Student: This site poses an awkward chemical problem. The surface is mostly helical, and it sets greasy side chains beside an acidic one, with basic ones close by. A binder has to satisfy all three. What are the two partners?

Tutor: The target is a DUF1840 domain-containing protein from unclassified Limnohabitans, possibly only one domain of it. The binder is an antibody Fv, with a heavy chain (HC) and a light chain (LC), each numbered sequentially from its first residue.

Student: Then these are the sequences to start from.
Target sequence: MLYKFKSKATGDLIMLEPQGKHILKLIGKEPGAKGIILPNEILAAIDALNAAVVQEELTIQAAKDASKGEGEDGTAAPKTEGARSISLKQRVVPFIDMLRRAHAEDKEVVWGV
Starting binder, the first parent sequence: VH: EVQLEESGGGLVTPGGSLRLSCAASGYDFRYYYASWVRQTPEKRLEWVAFINAGGTKKSYPDTVKGRFTISRDDAKNTLYLQMSSLQSEDTAMYYCTRLEFGGPAYWGRGTTLTVSS VL: QAVVTQESALTTSPGETVTLTCRSSTGTVANGNAANWVQEKPDHLFTGLIGAMNYRHAGVPVRFSGSLIGGKAALTITGAQTEDEAIYFCALSYLYSAVFGGGTKLTVL

The predicted pose of the binder on its target:
Amino acid sequence: MLYKFKSKATGDLIMLEPQGKHILKLIGKEPGAKGIILPNEILAAIDALNAAVVQEELTIQAAKDASKGEGEDGTAAPKTEGARSISLKQRVVPFIDMLRRAHAEDKEVVWGV
Amino acid sequence: EVQLEESGGGLVTPGGSLRLSCAASGYDFRYYYASWVRQTPEKRLEWVAFINAGGTKKSYPDTVKGRFTISRDDAKNTLYLQMSSLQSEDTAMYYCTRLEFGGPAYWGRGTTLTVSS
Amino acid sequence: QAVVTQESALTTSPGETVTLTCRSSTGTVANGNAANWVQEKPDHLFTGLIGAMNYRHAGVPVRFSGSLIGGKAALTITGAQTEDEAIYFCALSYLYSAVFGGGTKLTVL
Repeated sequence: MLYKFKSKATGDLIMLEPQGKHILKLIGKEPGAKGIILPNEILAAIDALNAAVVQEELTIQAAKDASKGEGEDGTAAPKTEGARSISLKQRVVPFIDMLRRAHAEDKEVVWGV
Repeated sequence: EVQLEESGGGLVTPGGSLRLSCAASGYDFRYYYASWVRQTPEKRLEWVAFINAGGTKKSYPDTVKGRFTISRDDAKNTLYLQMSSLQSEDTAMYYCTRLEFGGPAYWGRGTTLTVSS
Repeated sequence: QAVVTQESALTTSPGETVTLTCRSSTGTVANGNAANWVQEKPDHLFTGLIGAMNYRHAGVPVRFSGSLIGGKAALTITGAQTEDEAIYFCALSYLYSAVFGGGTKLTVL
């Protein structure tokens, strides 16, 4: 399943459903089948995403520093087969770019439409 | 090219006030976090003010809280630091920075504040 | 408030690998703080090198890398060059605040 984010200010941005749901939750949006980010919500969304990236990097580095403690790691960035992943930073950068371009042209970002 | 240019420094007496400005160019200032950092005569760096994109969040260390106010004018691509109740310990070179994921990636050349009787 | 400690001075030679460290008085650096590294060259020329522990800022040479080693933030210069002679500051921050270390003077002979 894929999320397709659209804005009249830029090209479409496509991501896997788990990644899209995660980003939407970080910015305080319900990860439903459709939705909208209004221009006046964009700066707060960017702020939330920046804060989340910093927090994830702290979590990743703390797990690396404790590397001798193997086993179940609920606080480290867990890896799953189909979702073995790129850091949150790498996923968030293109979304922030889309948000900036949309804000600059006073256009919304939508999905499911 | 990202450029930051501070201005407004000078000589003031204790208890005085001064406003610093930082002109940003080469990028769209309104989408970036910014900060003020000072370097003391002893060569120590001290963060003194922070502002997020949009200006809804501002932060200060206890040493300047209540005396310094950071602000931004995104239409003019300008960052400000209003300083009041200045003390000799505020003597420093003041730098404007653009932040990337919390780190001060770009710095201006600085403007000097001297607080002396 | 935390005290951030760095080596006062280090000496290396061109081509060598050198590691600068940054320690928090409150414990492991990653415990609520991200490390940032800043370079100061003569004439008050400041350049940000590393943000968020390991993010190399645009235009920074790949020989600079950030990491966490034994609870300390580390800046590693792999293959030091003569132009790397500078003062290096560590800043420990969470999004809206920062505390700087005293700086490490790196001499490249």

Tutor: Keep in mind that nothing here is measured: the structures are computed, and every effect on binding comes from a prediction model's scoring of the interface. In the starting model, HC Tyr31 reaches target Leu43, Arg100, His103 and Ala104, HC Tyr33 and Lys57 engage the acidic Asp47, and the light chain lies along the neighboring helices.

Student: Take two mutations in the first light-chain loop, LC threonine 28 to asparagine and LC asparagine 33 to isoleucine. Were the binder to carry both, how would it fare against the parent sequence?

Tutor: It is predicted to be worse, so the parent sequence stays. Thr28 only grazes target Asp65, and Asn33 only grazes Leu58. The model can't place the mutant's interface with confidence, so the contacts don't explain the loss, and the two mutations can't be separated.

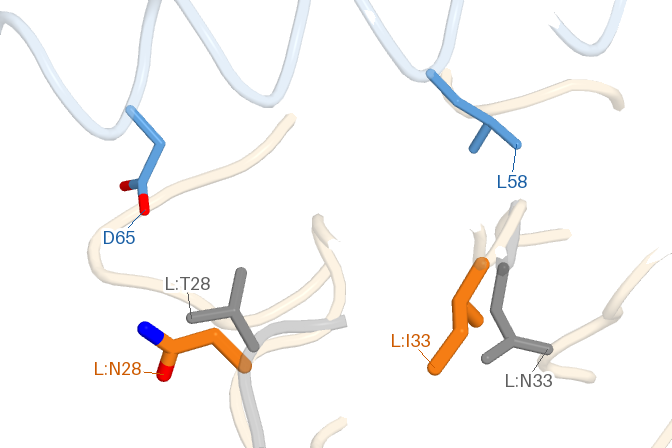
Old side chains in gray and new ones in orange for LC threonine 28 to asparagine and LC asparagine 33 to isoleucine, with target Leu58 and Asp65 in blue. Only one of the repeated predictions is pictured each time, with dashes for its possible hydrogen bonds; the text counts only contacts that most of the models share.

Student: Next is HC glycine 54 to arginine, in the second heavy-chain loop. Does it compromise recognition of the target?

Tutor: Yes, recognition is predicted to suffer, and glycine stays. Gly54 has only a marginal contact with target Leu43. Arginine could in principle pair with the acidic Asp47, but the model finds no reliable placement for this mutant. Perhaps the long side chain doesn't fit well in this context.

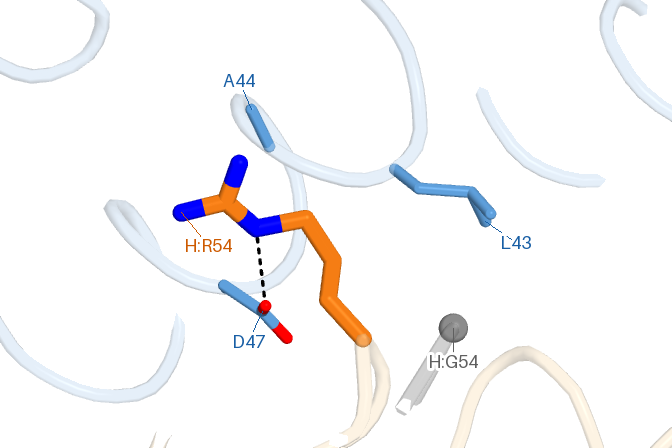
HC glycine 54 to arginine, near target Leu43, Ala44 and Asp47.

Student: I wonder about HC tyrosine 32 to glutamine together with LC alanine 52 to serine. Is that mutant a weaker binder?

Tutor: Yes, a weaker one by prediction, so neither mutation is kept. HC Tyr32 lies against target Arg100, while LC Ala52 makes only slight contact with Glu57. Glutamine has no aromatic ring to set against the arginine, which may matter. The pose is uncertain, though, and the serine comes along with it.

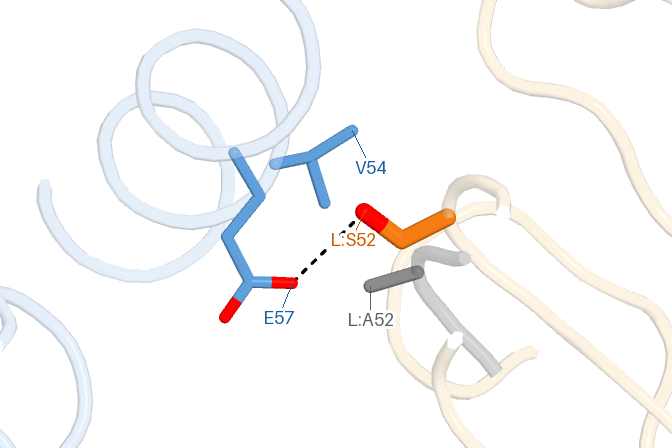
LC alanine 52 to serine, near target Val54 and Glu57.

Student: Evaluate HC asparagine 52 to lysine, in the second heavy-chain loop: better, worse or equivalent?

Tutor: Worse, according to the prediction, and asparagine remains. Asn52 sits at the edge of target Asp47. Lysine brings the opposite charge, yet the model doesn't settle on a trustworthy interface. The added length and bulk may cost more than the charge returns.

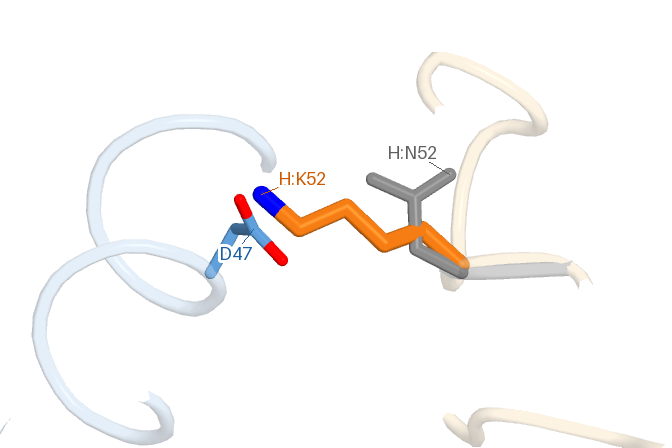
HC asparagine 52 to lysine, laid onto the earlier design's pose, near target Asp47.

Student: Now HC tyrosine 31 to isoleucine with LC alanine 34 to tyrosine. Does binding rise?

Tutor: No, it is predicted to fall, and the parent sequence is unchanged. HC Tyr31 does a lot: its side chain touches Leu43, Arg100, His103 and Ala104 and hydrogen-bonds to His103 and to the backbone of Ala104. Isoleucine is greasy but can't make side-chain hydrogen bonds, a likely part of the loss. LC Ala34, which lightly meets Val54 and Leu58, changes too, so the blame is shared, and the mutant's pose is unclear.

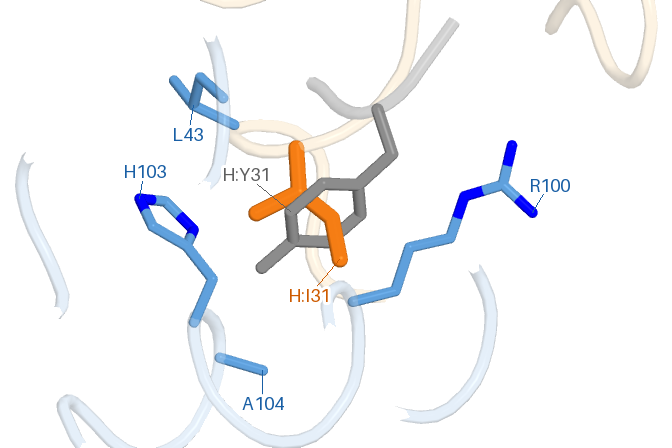
HC tyrosine 31 to isoleucine, near target Leu43, Arg100, His103 and Ala104.

Student: Consider HC alanine 53 to leucine, again in the second heavy-chain loop. Is predicted binding lower or higher?

Tutor: Higher, and by a large margin, so leucine 53 enters the parent sequence. Alanine has no steady contact with the target. Leucine reaches Ile46 and Asp47, and covering the greasy Ile46 is a plausible source of the gain. It comes even though LC Tyr96 loses its hydrogen bond to Asp47. As the only mutation here, leucine takes the credit.

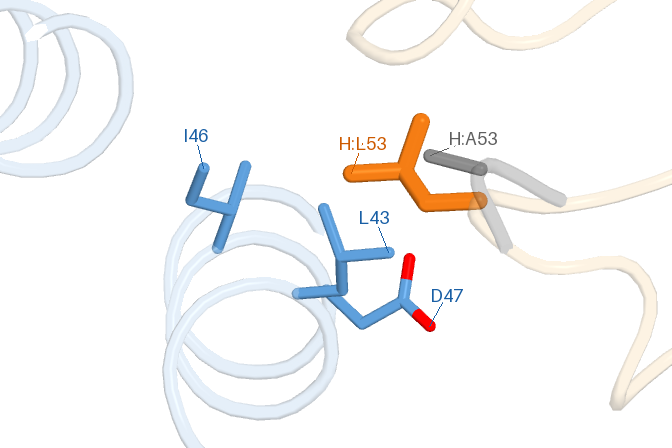
HC alanine 53 to leucine, near target Leu43, Ile46 and Asp47.

Student: On that new parent, take HC tyrosine 33 to glutamate along with HC glycine 54 to arginine. How would this mutant fare?

Tutor: Far better, the model predicts, and both mutations are carried forward. Tyr33 had hydrogen bonds to target Asp47 and Asn50. Glu33 still touches Asn50 but puts a like charge close to Asp47, which looks unfavorable by itself. Arg54 forms a salt bridge with Asp47, adds a backbone hydrogen bond to it, and lies against Leu43 and Ala44. That opposite charge probably helps.

Student: But arginine 54 was predicted to hurt before.

Tutor: It was, in a parent without Leu53 or Glu33, so its value seems to depend on context. The whole pose also shifts, and HC Phe101 trades Lys89 for Val92. The pair improves the design, but neither mutation can claim the gain alone.

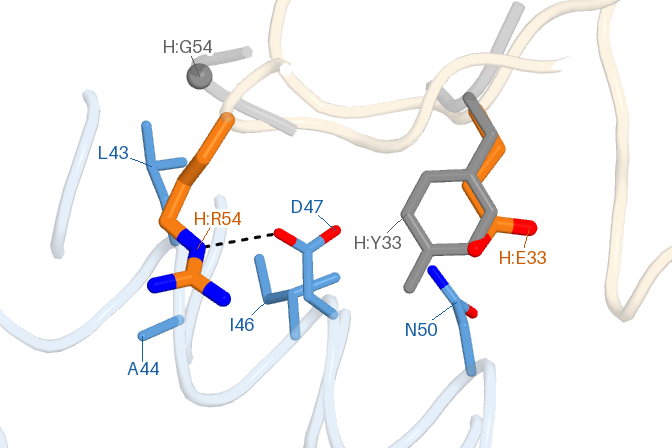
HC tyrosine 33 to glutamate and HC glycine 54 to arginine, near target Leu43, Ala44, Ile46, Asp47 and Asn50.

Student: What if HC glutamate 33 becomes phenylalanine and LC asparagine 33 becomes tyrosine? Does that compromise recognition?

Tutor: Yes, severely, by prediction, so the parent keeps both residues. Phe33 removes the like charge and touches Asp47 and Asn50, and LC Tyr33 gains a faint contact with Leu58. Yet the backbone hydrogen bonds from HC Tyr31 to Arg100 and from HC Arg54 to Asp47 disappear. Those losses may outweigh the new contacts, though the two mutations aren't separated.

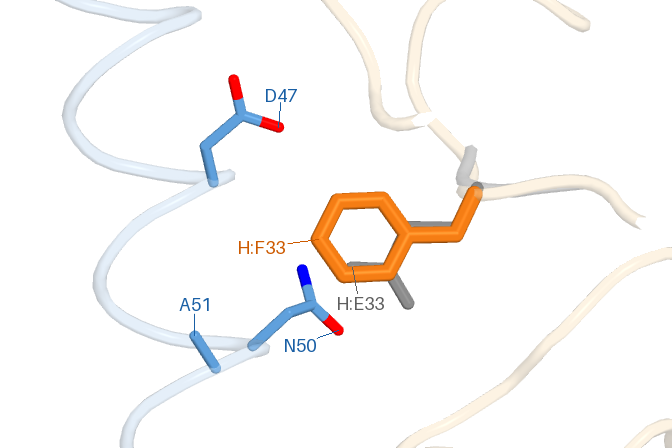
HC glutamate 33 to phenylalanine, near target Asp47, Asn50 and Ala51.

Student: And HC glutamate 33 to lysine, alone? Is that a weaker binder?

Tutor: Much weaker, on the prediction, and glutamate stays. Lysine should suit Asp47 better on charge alone, so this is a surprise, and without a dependable pose the contacts don't explain it. One possibility is that Glu33 helps balance the positive charge of Arg54 in the same chain, which neither lysine nor phenylalanine could do.

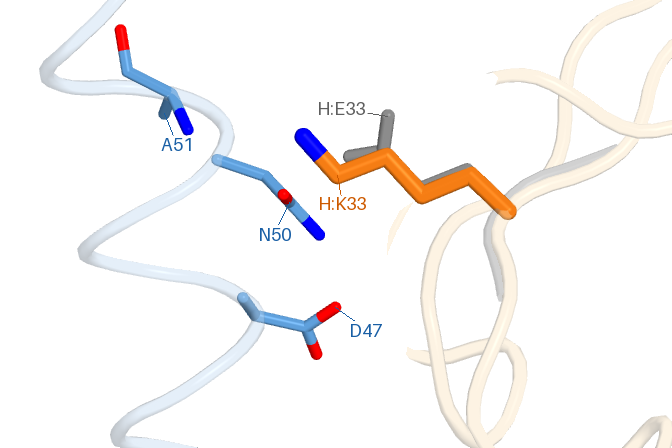
HC glutamate 33 to lysine, laid onto the earlier design's pose, near target Asp47, Asn50 and Ala51.

Student: Evaluate HC tyrosine 32 to phenylalanine with HC asparagine 52 to lysine.

Tutor: A far worse binder, as modelled, so neither is adopted. In this parent, Tyr32 touches and hydrogen-bonds to target Arg100, and Asn52 does the same with Asp47. Phenylalanine keeps the ring but loses the hydroxyl, and with it that hydrogen bond. Lysine 52 was already unfavorable alone in the starting design, but here the shares can't be divided, and the new interface is poorly defined.

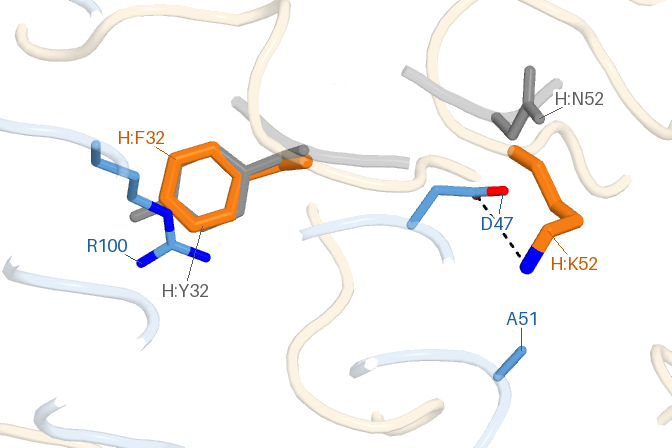
HC tyrosine 32 to phenylalanine and HC asparagine 52 to lysine, near target Asp47, Ala51 and Arg100.

Student: Does binding rise with HC arginine 54 to glutamine and HC phenylalanine 101 to isoleucine?

Tutor: No, a large fall is predicted, and the parent stands. Gln54 still touches Leu43 and Ala44 and hydrogen-bonds to Asp47, but it is uncharged, so the salt bridge goes. Phe101, in the third heavy-chain loop, covers Val53, Val92, Val93 and Ile96, whereas the smaller isoleucine reaches only Val53 and Val93. Either loss could contribute.

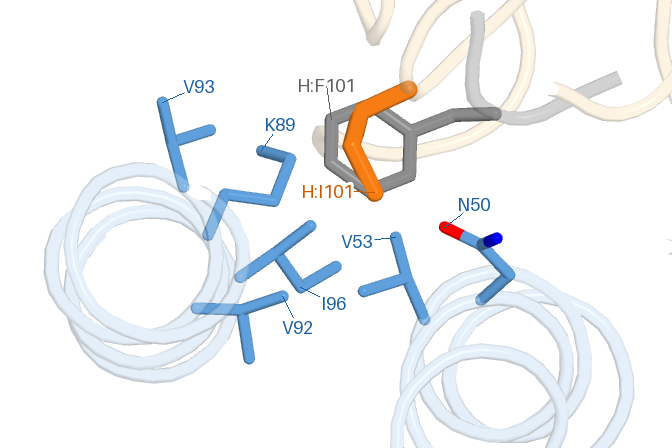
HC phenylalanine 101 to isoleucine, near target Asn50, Val53, Lys89, Val92, Val93 and Ile96.

Student: Turn to LC threonine 28 to alanine, by itself. Is binding lower or higher?

Tutor: Neither; it is predicted to be essentially the same, and the parent keeps threonine. Thr28 only skims target Gln61, and alanine has no steady contact, so there is little to lose. LC Ala52 also loses its backbone hydrogen bond to Lys89, apparently at little cost.

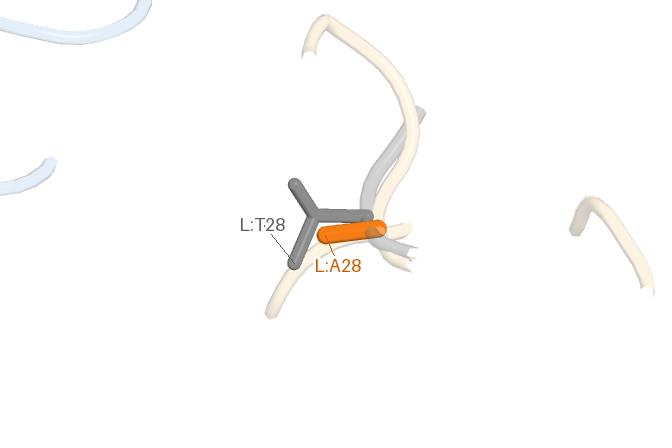
LC threonine 28 to alanine, with the old binder laid onto the new pose and no target residue close enough to be drawn.

Student: How would HC tyrosine 31 to aspartate with LC leucine 95 to proline compare with the parent?

Tutor: Much worse, by prediction, so both are dropped. Aspartate might attract Arg100, but it lacks tyrosine's large aromatic surface, which spans Leu43, Arg100, His103 and Ala104. LC Leu95 covers Ala51 and Val54, and proline is smaller and more rigid. The model gives no firm pose, and the two effects stay entangled.

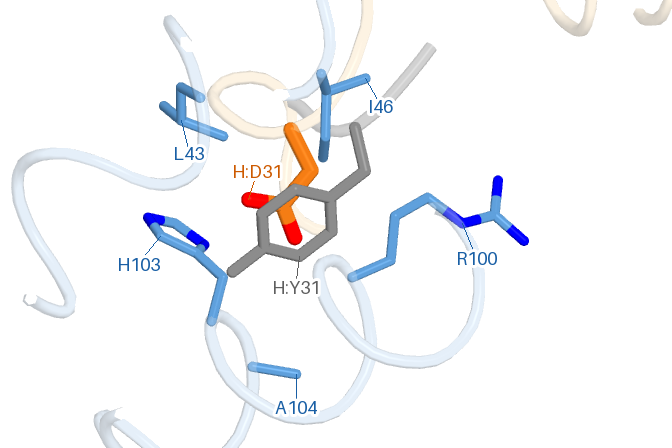
HC tyrosine 31 to aspartate, near target Leu43, Ile46, Arg100, His103 and Ala104.

Student: Do HC threonine 56 to arginine and LC alanine 30 to histidine compromise recognition?

Tutor: Yes, strongly, the prediction says, and the parent is kept. Arg56 meets Asp47 no more closely than Thr56 does, and His30 settles against Gln61. Meanwhile the pose shifts, and the backbone hydrogen bonds from HC Tyr31 to Arg100 and from HC Arg54 to Asp47 are lost. The added bulk may disturb the fit, but which mutation is responsible is unknown.

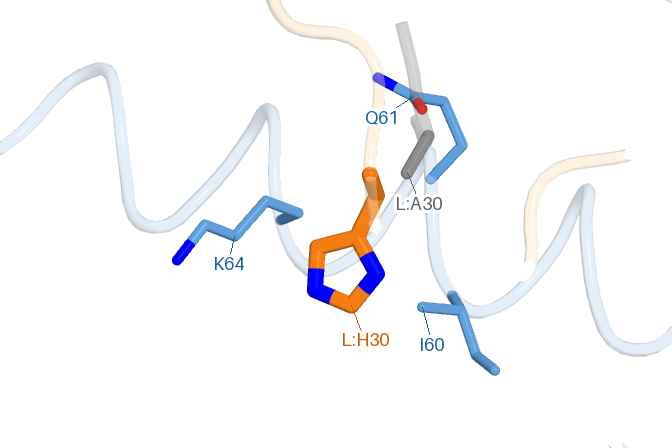
LC alanine 30 to histidine, with the old binder laid onto the new pose, near target Ile60, Gln61 and Lys64.

Student: Is the mutant with HC leucine 53 to proline and LC glycine 32 to proline a weaker binder?

Tutor: Yes, far weaker by prediction, so neither proline is kept. Leu53 covers Ile46 and gives a backbone hydrogen bond to Asp47. Proline has no backbone N-H to offer and less greasy surface, which may explain part of the drop. LC Gly32 has no steady target contact, but a proline there could still stiffen the loop. The pose remains unresolved.

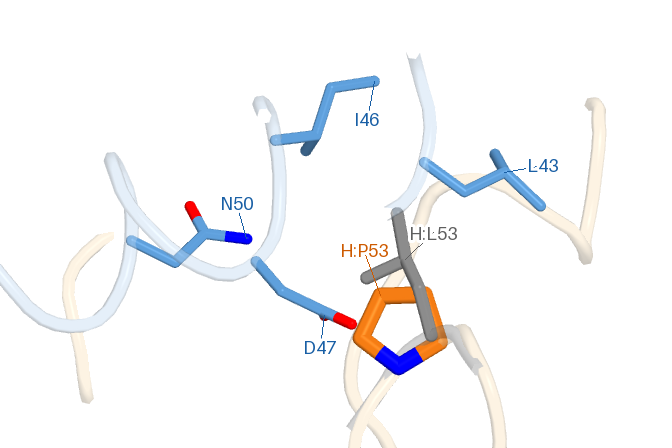
HC leucine 53 to proline, laid onto the earlier design's pose, near target Leu43, Ile46, Asp47 and Asn50.

Student: Last, HC arginine 54 to lysine, again with LC glycine 32 to proline: better, worse or equivalent?

Tutor: Much worse, as predicted, and arginine stays. Lysine keeps the positive charge, so charge alone may not be enough at position 54. But the same light-chain proline is present and never tested alone, and the interface can't be placed reliably, so the cause stays open.

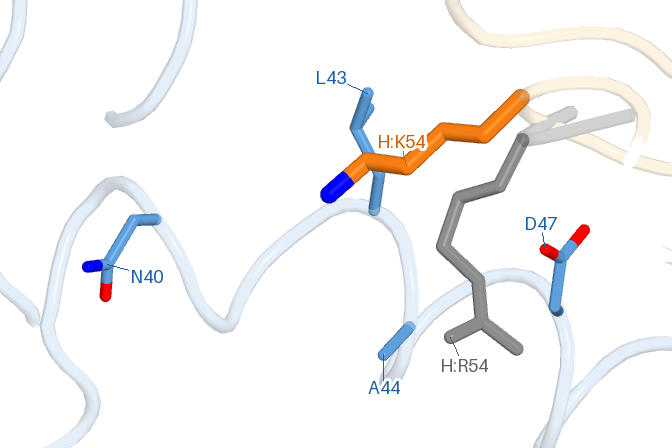
HC arginine 54 to lysine, laid onto the earlier design's pose, near target Asn40, Leu43, Ala44 and Asp47.

Student: So which design comes out on top?

Tutor: The one with HC tyrosine 33 to glutamate, alanine 53 to leucine and glycine 54 to arginine, and an unchanged light chain. It is predicted to be far better than the starting binder, with a confidently modelled interface.
Final binder: VH: EVQLEESGGGLVTPGGSLRLSCAASGYDFRYYEASWVRQTPEKRLEWVAFINLRGTKKSYPDTVKGRFTISRDDAKNTLYLQMSSLQSEDTAMYYCTRLEFGGPAYWGRGTTLTVSS VL: QAVVTQESALTTSPGETVTLTCRSSTGTVANGNAANWVQEKPDHLFTGLIGAMNYRHAGVPVRFSGSLIGGKAALTITGAQTEDEAIYFCALSYLYSAVFGGGTKLTVL

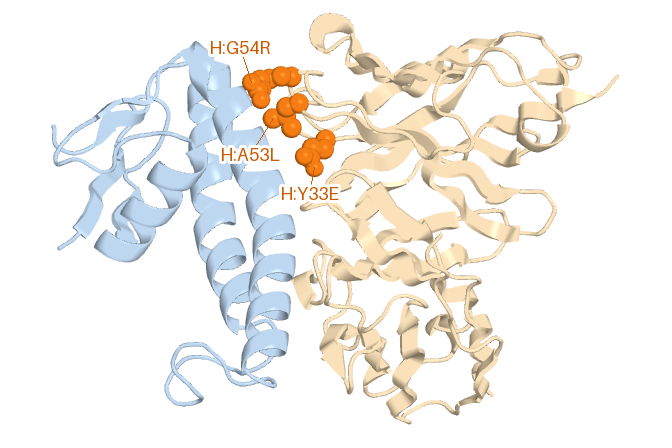
The whole final complex, with the target in pale blue, the binder in pale orange and the side chains that differ from the start as orange spheres.

Student: What does this target want from a binder, then?

Tutor: The predictions favor a heavy chain that meets each kind of surface in kind. Leucine at HC 53 to cover Ile46 is the clearest lesson, because it improves the design alone. Arginine at HC 54 suits Asp47, but only in the company of Leu53 and Glu33, and glutamine and lysine both do worse there in paired mutants. Glutamate at HC 33 is favored over lysine, tested alone, and over phenylalanine, tested in a pair, though its benefit arrives together with Arg54.

Student: And the aromatic positions?

Tutor: Tyrosines at HC 31 and 32 appear to serve the Arg100 and His103 side, where they combine a ring with hydrogen bonding. Phenylalanine at HC 101 appears to suit the valines and Ile96. Every replacement at these three is predicted to be worse, but always with a second mutation present. In the light chain, Leu95 probably helps cover Ala51 and Val54, while position 28 tolerates alanine.

Student: What should be avoided?

Tutor: Adding lysine just because Asp47 is acidic: it is predicted to hurt at HC 52 and HC 33, even alone. Prolines in the contact loops also look risky, though none is tested alone. Whether any of these designs truly binds remains for experiment to show.